# Side-chain swaps in a nanobody against a Sulfobacillus NIPSNAP domain-containing protein

Target, a NIPSNAP domain-containing protein from Sulfobacillus: MTRYIVEFRTNPGEGDKAMGLFRQMKEYFKNQHQKTLEVFYQAFGAPGTFQAVMDFESLAQLETLANAIRKDPAYQRLSDEARRVFTADSFSTSVYYQV

Starting nanobody, numbered sequentially along the chain: QVQLQESGGGLVQAGGSLRLSCAASGNIFKNDAMGWYRQAPGKEREFVAAILPSGVANYADSVKGRFTISRDNAKNTVYLQMNSLKPEDTAVYYCASGMYNYWGQGTQVTVSS

Predicted starting complex, target first:
């Protein structure tokens, strides 16, 4: 199992928009790619800190999805909204392998 | 629209106590971790305490044993009981929503030596 994690922060006061965007992103990945996106907030830590998590069977499966969404106008619209809601320099990406 | 309103700040002598309150409008309180943060003049804002919906709490090392965070979910209110106050506790105290990143306007706490 390959686990893909993105950590990021919402801009102050954008929490309602962030929740709406998380729902749209979850629907997009479920309906268009049969992938489950899980989103967690940091309960003890800086307010507005989140992790978005997606699990893959392999790195190759992750690369296939990344290539598909880069070309999809529906994803581009969601990504454009994300740039207005989340703090641009707050993104940190990690990939984990199951031991 | 959700608003957070702090109250209970003021001037107190060292060794004294204050109780801060944070009232939340709307429904964000139910599933949200709520916290207290403080900022002294010329310093960065720092974490003080946070509490989960379950009531489990976490504290900064500098306030452990002196401060207690609690919540009343029925009243959408978070409290910070501050005992054994020190001059270094002087700051503006902010209430914040962890999930929604909403902040109150702050309440001043001044601890005189």
């Amino acid at each position: 199992m390959t686990r893909y994690i993105v950590e990021f922060r919402t801009n102050p006061g954008e929490g309602d928009k962030a929740m709406g965007l998380f729902r749209q992103m979850k629907e997009y990945f479920k309906n268009q790619h049969q992938k489950t996106l899980e989103v967690f907030y940091q309960a003890f830590g800086a307010p507005g800190t989140f992790q978005a998590v997606m699990d893959f069977e392999s790195l190759a499966q992750l690369e296939t999805l990344a290539n598909a969404i880069r070309k999809d106008p529906a994803y581009q619209r969601l990504s454009d909204e994300a740039r207005r809601v989340f703090t641009a320099d707050s993104f940190s990406t990690s990939v984990y392998y199951q031991v | 629209q959700v608003q957070l309103q702090e109250s209970g700040g003021g001037l107190v002598q060292a060794g004294g106590s204050l109780r801060l309150s944070c009232a939340a409008s709307g429904n964000i309180f139910k599933n949200d971790a709520m916290g207290w943060y403080r900022q002294a003049p010329g310093k960065e804002r720092e974490f003080v305490a946070a509490i989960l919906p379950s009531g489990v709490a976490n504290y900064a090392d500098s306030v452990k044993g002196r401060f207690t965070i609690s919540r009343d979910n029925a009243k959408n209110t978070v409290y910070l009981q501050m005992n054994s106050l020190k001059p270094e506790d002087t700051a503006v105290y902010y209430c914040a929503s962890g999930m929604y990143n909403y902040w109150g306007q702050g309440t001043q706490v001044t601890v005189s030596s």

None of these nanobodies was made or assayed, so every structure and binding outcome is a prediction.

## M99→I

The first swap was in CDR3, where the nanobody's M99 lay against the target's M19, Y41 and F50. With isoleucine there, predicted binding was weaker.

I99 reached the same target residues, although the nanobody's N31 lost its backbone hydrogen bond to Y41. Flexible methionine may fit this hydrophobic patch better than a shorter, β-branched side chain. M99 stayed.

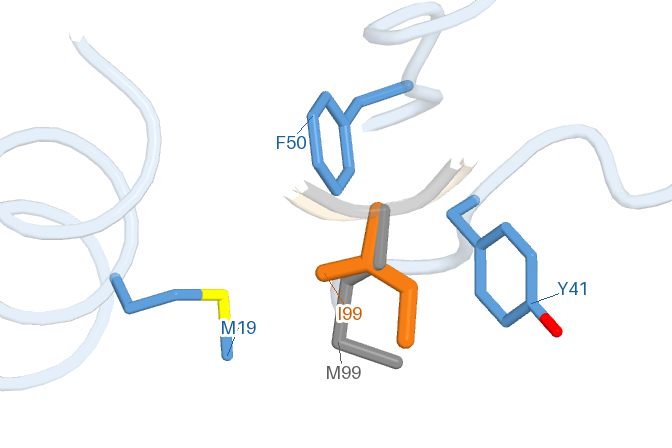
M99→I beside the target's M19, Y41 and F50, with the old side chain gray, the new one orange and target residues blue. Here and below, any dashes link polar atoms that lie close in one sampled model; the text goes by what most predictions agree on, which may be fewer bonds.

## S97→F

S97, also in CDR3, only grazed the target's P47. Replacing it with phenylalanine gave a much poorer predicted binder.

The variant could not be placed reliably on the target, so its contacts are unknown. The ring may have been too bulky, or the serine hydroxyl may have been needed. Serine was retained.

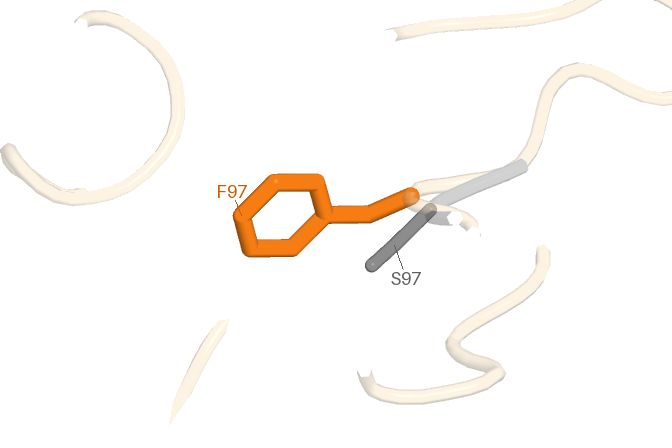
S97→F, with no target residue near enough to draw.

## N101→H

N101 in CDR3 sat against the target's P12, P47 and G48. It hydrogen-bonded to the backbone of T10, and its own backbone bonded to that of G13. Predicted affinity was higher with histidine.

H101 preserved these interactions, added contact with N11, and formed hydrogen bonds to the T10 side chain and the P47 backbone. Its compact ring probably filled the space between these target loops more fully while still offering polar atoms. This variant became the best design so far.

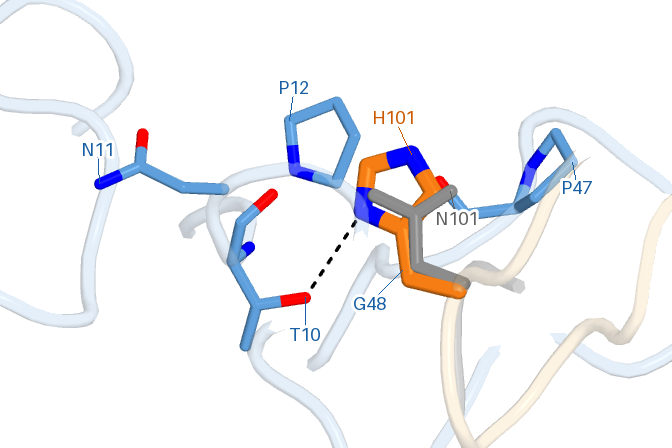
N101→H among the target's T10, N11, P12, P47 and G48.

## D32→R

In CDR1, D32 made only marginal contact with the target's Y41. When arginine took its place, predicted binding was much weaker.

R32 was equally peripheral, but in CDR3, M99 lost contact with the target's F50 and Y100 with its D16. The longer side chain and reversed charge may have disturbed the neighboring loop, though the contacts do not show how. The swap was dropped.

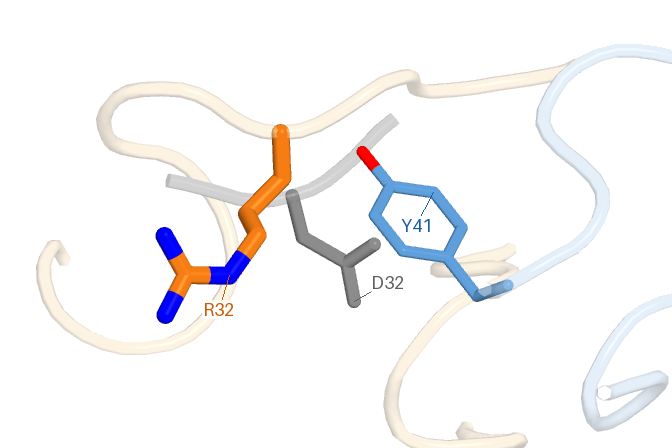
D32→R near the target's Y41.

## H101→Y

Tyrosine was next tried in place of H101, which hydrogen-bonded to the target's T10, G13 and P47 and touched N11, P12 and G48. Predicted affinity was far lower.

No dependable model of the complex emerged. Tyrosine is larger and lacks histidine's ring nitrogens, so a poor fit is plausible but uncertain. H101 remained.

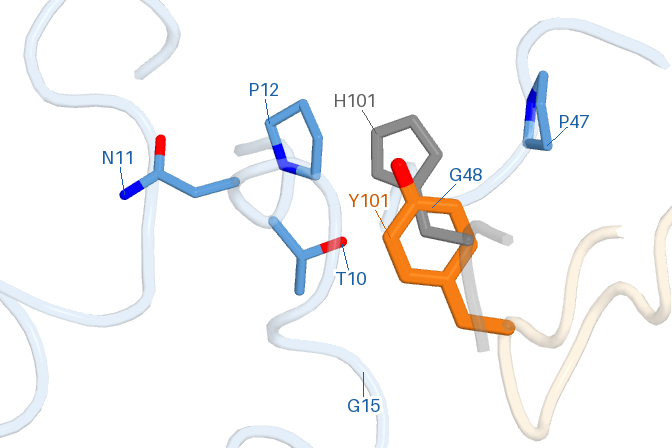
H101→Y with the target's T10, N11, P12, G15, P47 and G48.

## L52→H

L52 in CDR2 rested on the target's F44, a loop residue. The histidine variant was a better predicted binder.

H52 still met F44, and the nanobody's V56 now did too. A flat imidazole may suit the phenyl ring better than leucine does, or let CDR2 settle more closely around it. The best design so far now carried N101→H/L52→H.

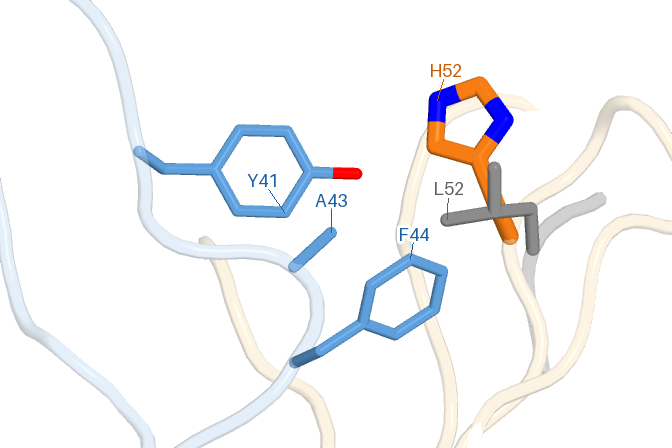
L52→H beside the target's Y41, A43 and F44.

## A33→M

A33 in CDR1 touched the target's Y41 and A43 and hydrogen-bonded to Y41 through its backbone. Lengthening it to methionine made predicted binding weaker.

M33 kept both contacts and reached F44, but the hydrogen bond disappeared, and the nanobody's H52 and V56 no longer touched F44. The longer side chain apparently gained its new contact by crowding out CDR2. Alanine was kept.

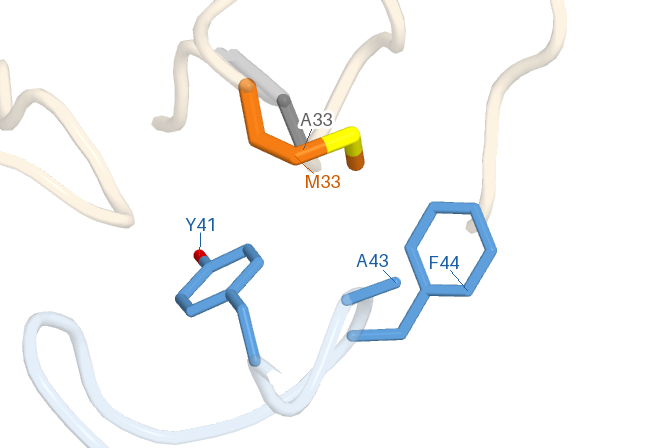
A33→M against the target's Y41, A43 and F44.

## S97→V

Valine was the next replacement for S97, at the fringe of the target's P47. Predicted affinity fell to a much lower level.

V97 hardly reached P47 either, and the nanobody's A96 lost its contact with that proline. Since even a small nonpolar residue fared badly, bulk alone seemed unlikely to explain this position's sensitivity. The best design so far was unchanged.

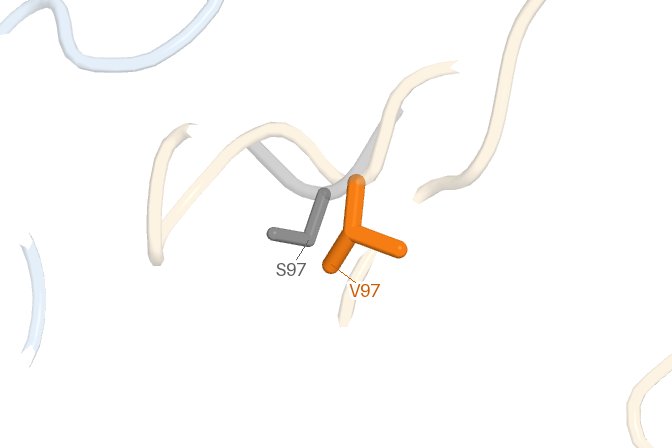
S97→V, without any target residue in drawing range.

## I51→S

I51 in CDR2 just brushed the target's F44. Swapping it for serine produced a far poorer predicted binder.

S51 had no persistent contact with the target. The nanobody's A50 and V56 came away from F44, and its framework residue Y37 lost a hydrogen bond to the G45 backbone. N31 bonded to Y41 again and H52 touched A43, evidently without compensating. Isoleucine here usually faces the nanobody's core, so it probably braced CDR2 from behind. It was left in place.

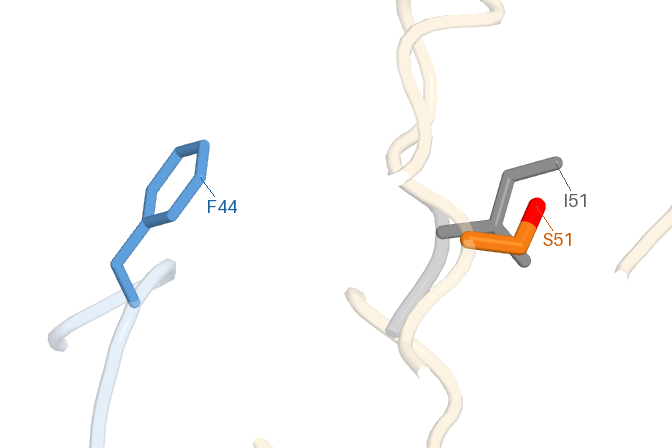
I51→S near the target's F44.

## S97→T

S97, with its glancing contact to the target's P47, was then changed to threonine. Predicted binding was about the same.

T97 likewise only skimmed P47. Threonine resembles valine in shape but has a hydroxyl, like serine. That group, missing from both valine and phenylalanine, may therefore help organize CDR3 through a hydrogen bond within the nanobody. With nothing gained, S97 stayed.

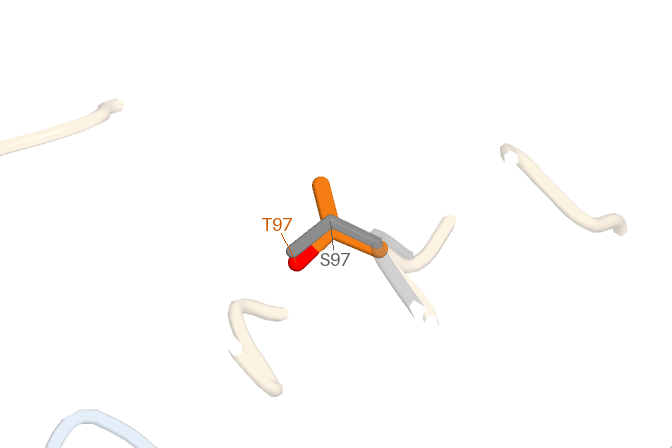
S97→T, with no target residue close enough to appear.

## H101→Y alongside H52

Tyrosine was tried again at position 101, now in the design containing H52. Here H101 hydrogen-bonded to the target's T10 and G13 and lay against N11, P12, P47 and G48. Predicted binding was much weaker.

This time the contacts could be examined. Y101 touched the same surface but made none of histidine's hydrogen bonds. Its neighbor Y100 lost both its contact and its backbone hydrogen bond with the target's G15, and Y102 lost contact with G13. The larger ring probably pushed this stretch of CDR3 out of position, and it was again discarded.

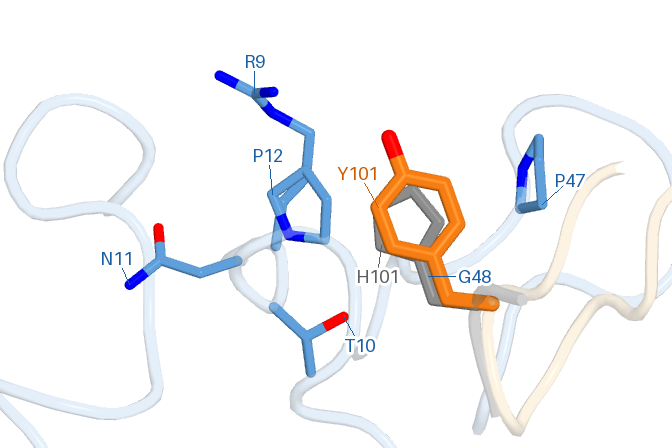
H101→Y among the target's R9, T10, N11, P12, P47 and G48.

## P53→G

P53 in CDR2 lay at the edge of the target's Y41. Glycine left predicted affinity essentially unchanged.

G53 made no lasting target contact. The nanobody's N31 regained its hydrogen bond to Y41, while H52 lost contact with F44 and M99 with F50. These changes may have offset one another, and they caution against explaining an outcome by any single lost contact. Proline was retained.

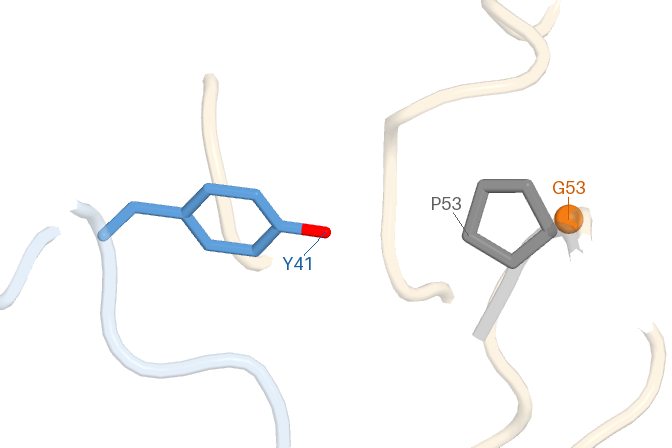
P53→G near the target's Y41.

## H101→K

Lysine then replaced H101, the nanobody's link to the target's T10–G13 loop and to P47 and G48. This variant was a much poorer predicted binder.

Its placement on the target was too uncertain to interpret. A long, charged chain may be unable to reproduce the ring's snug polar contacts, and the target's nearby R9 could repel it. Histidine stayed.

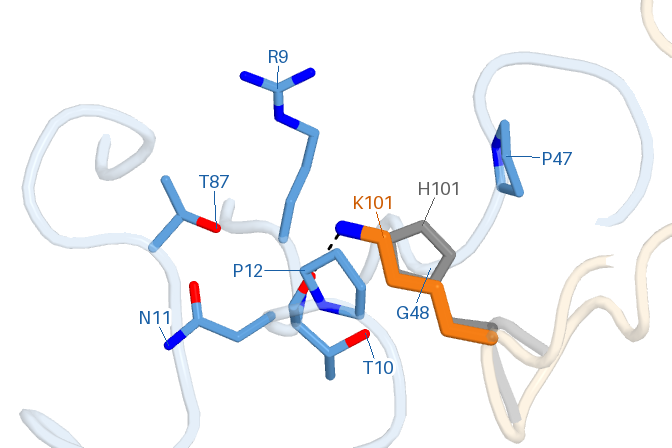
H101→K with the target's R9, T10, N11, P12, P47, G48 and T87.

## H101→Q

Glutamine was also substituted for H101, whose hydrogen bonds went to the target's T10 and G13. Predicted affinity was lower.

Q101 still bonded to the T10 side chain and touched P47 and G48. However, it lost N11, P12 and the bonds to the T10 and G13 backbones, while the nanobody's Y100 and Y102 separated from G15 and G13, respectively. Across the residues tried here, the site seemed to require the right shape as well as polarity. H101 was kept.

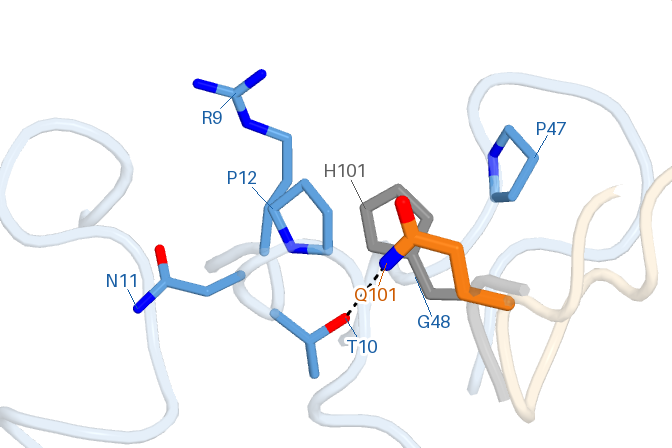
H101→Q beside the target's R9, T10, N11, P12, P47 and G48.

## G98→V

G98 in CDR3 met the target through a backbone-to-backbone hydrogen bond with G48. With valine in its place, predicted binding was stronger.

V98 maintained that bond and added contacts with the target's Y41 and A43, although the nanobody's A96 lost contact with P47. Valine probably filled a hydrophobic gap that glycine had left empty, and it may also have stiffened the loop. The swap joined the best design so far.

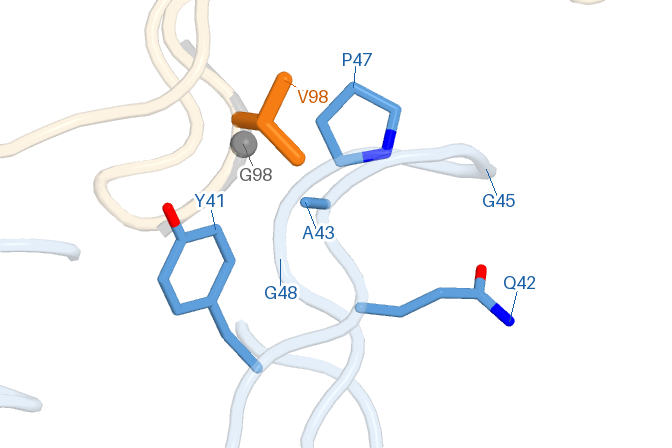
G98→V among the target's Y41, Q42, A43, G45, P47 and G48.

## P53→I

P53, still scarcely in contact with the target's Y41, was changed to isoleucine. There was no appreciable difference in predicted binding.

I53 formed no consistent contact with the target. Tolerance of both glycine and isoleucine suggested that this position contributes little to the interface. The swap was not carried forward.

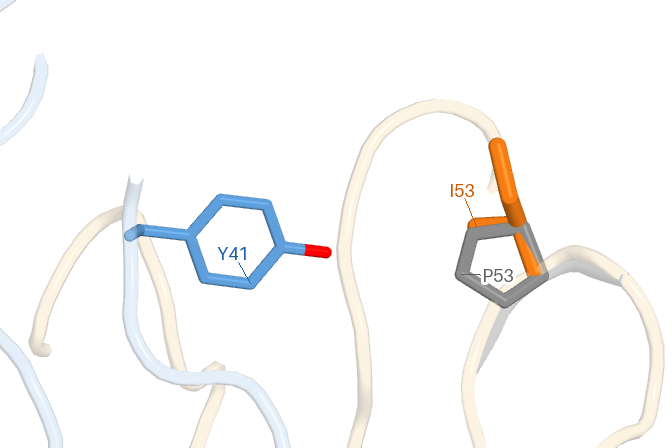
P53→I near the target's Y41.

## The resulting design and the target's preferences

The best design overall carried L52→H/G98→V/N101→H. Its predicted binding was much stronger than that of the starting nanobody, and its interface was modelled with confidence.

Final nanobody: QVQLQESGGGLVQAGGSLRLSCAASGNIFKNDAMGWYRQAPGKEREFVAAIHPSGVANYADSVKGRFTISRDNAKNTVYLQMNSLKPEDTAVYYCASVMYHYWGQGTQVTVSS

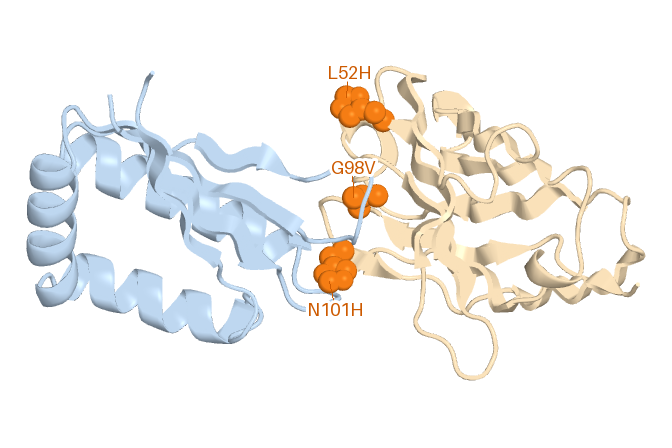
The whole final complex, with the target pale blue, the nanobody pale orange and the side chains changed by L52→H/G98→V/N101→H as orange spheres.

The predictions favor an interface built around CDR3. They prefer a compact, hydrogen-bonding histidine at nanobody position 101, between the target's T10–G13 loop and P47. They also favor a small hydrophobic valine at 98 against Y41 and A43, and methionine over isoleucine at 99 against M19, Y41 and F50. The nanobody's Y100 and Y102 covered the target's G13, G15, D16 and M19, while its Y37 and W103 met P47, though none of these was varied.

The other focus is the target's F44, surrounded by the nanobody's F47, A50, H52, V56 and N58. Here the predictions favor histidine over leucine at 52 and a small residue at 33 that leaves CDR2 room, while position 53 appears permissive.

They argue against tyrosine, lysine or glutamine at 101, and against assuming that a residue with little target contact is free to change. In the nanobody, position 97 is best left small and hydroxyl-bearing, 51 should keep its hydrophobic bulk, and 32 should keep aspartate in preference to arginine.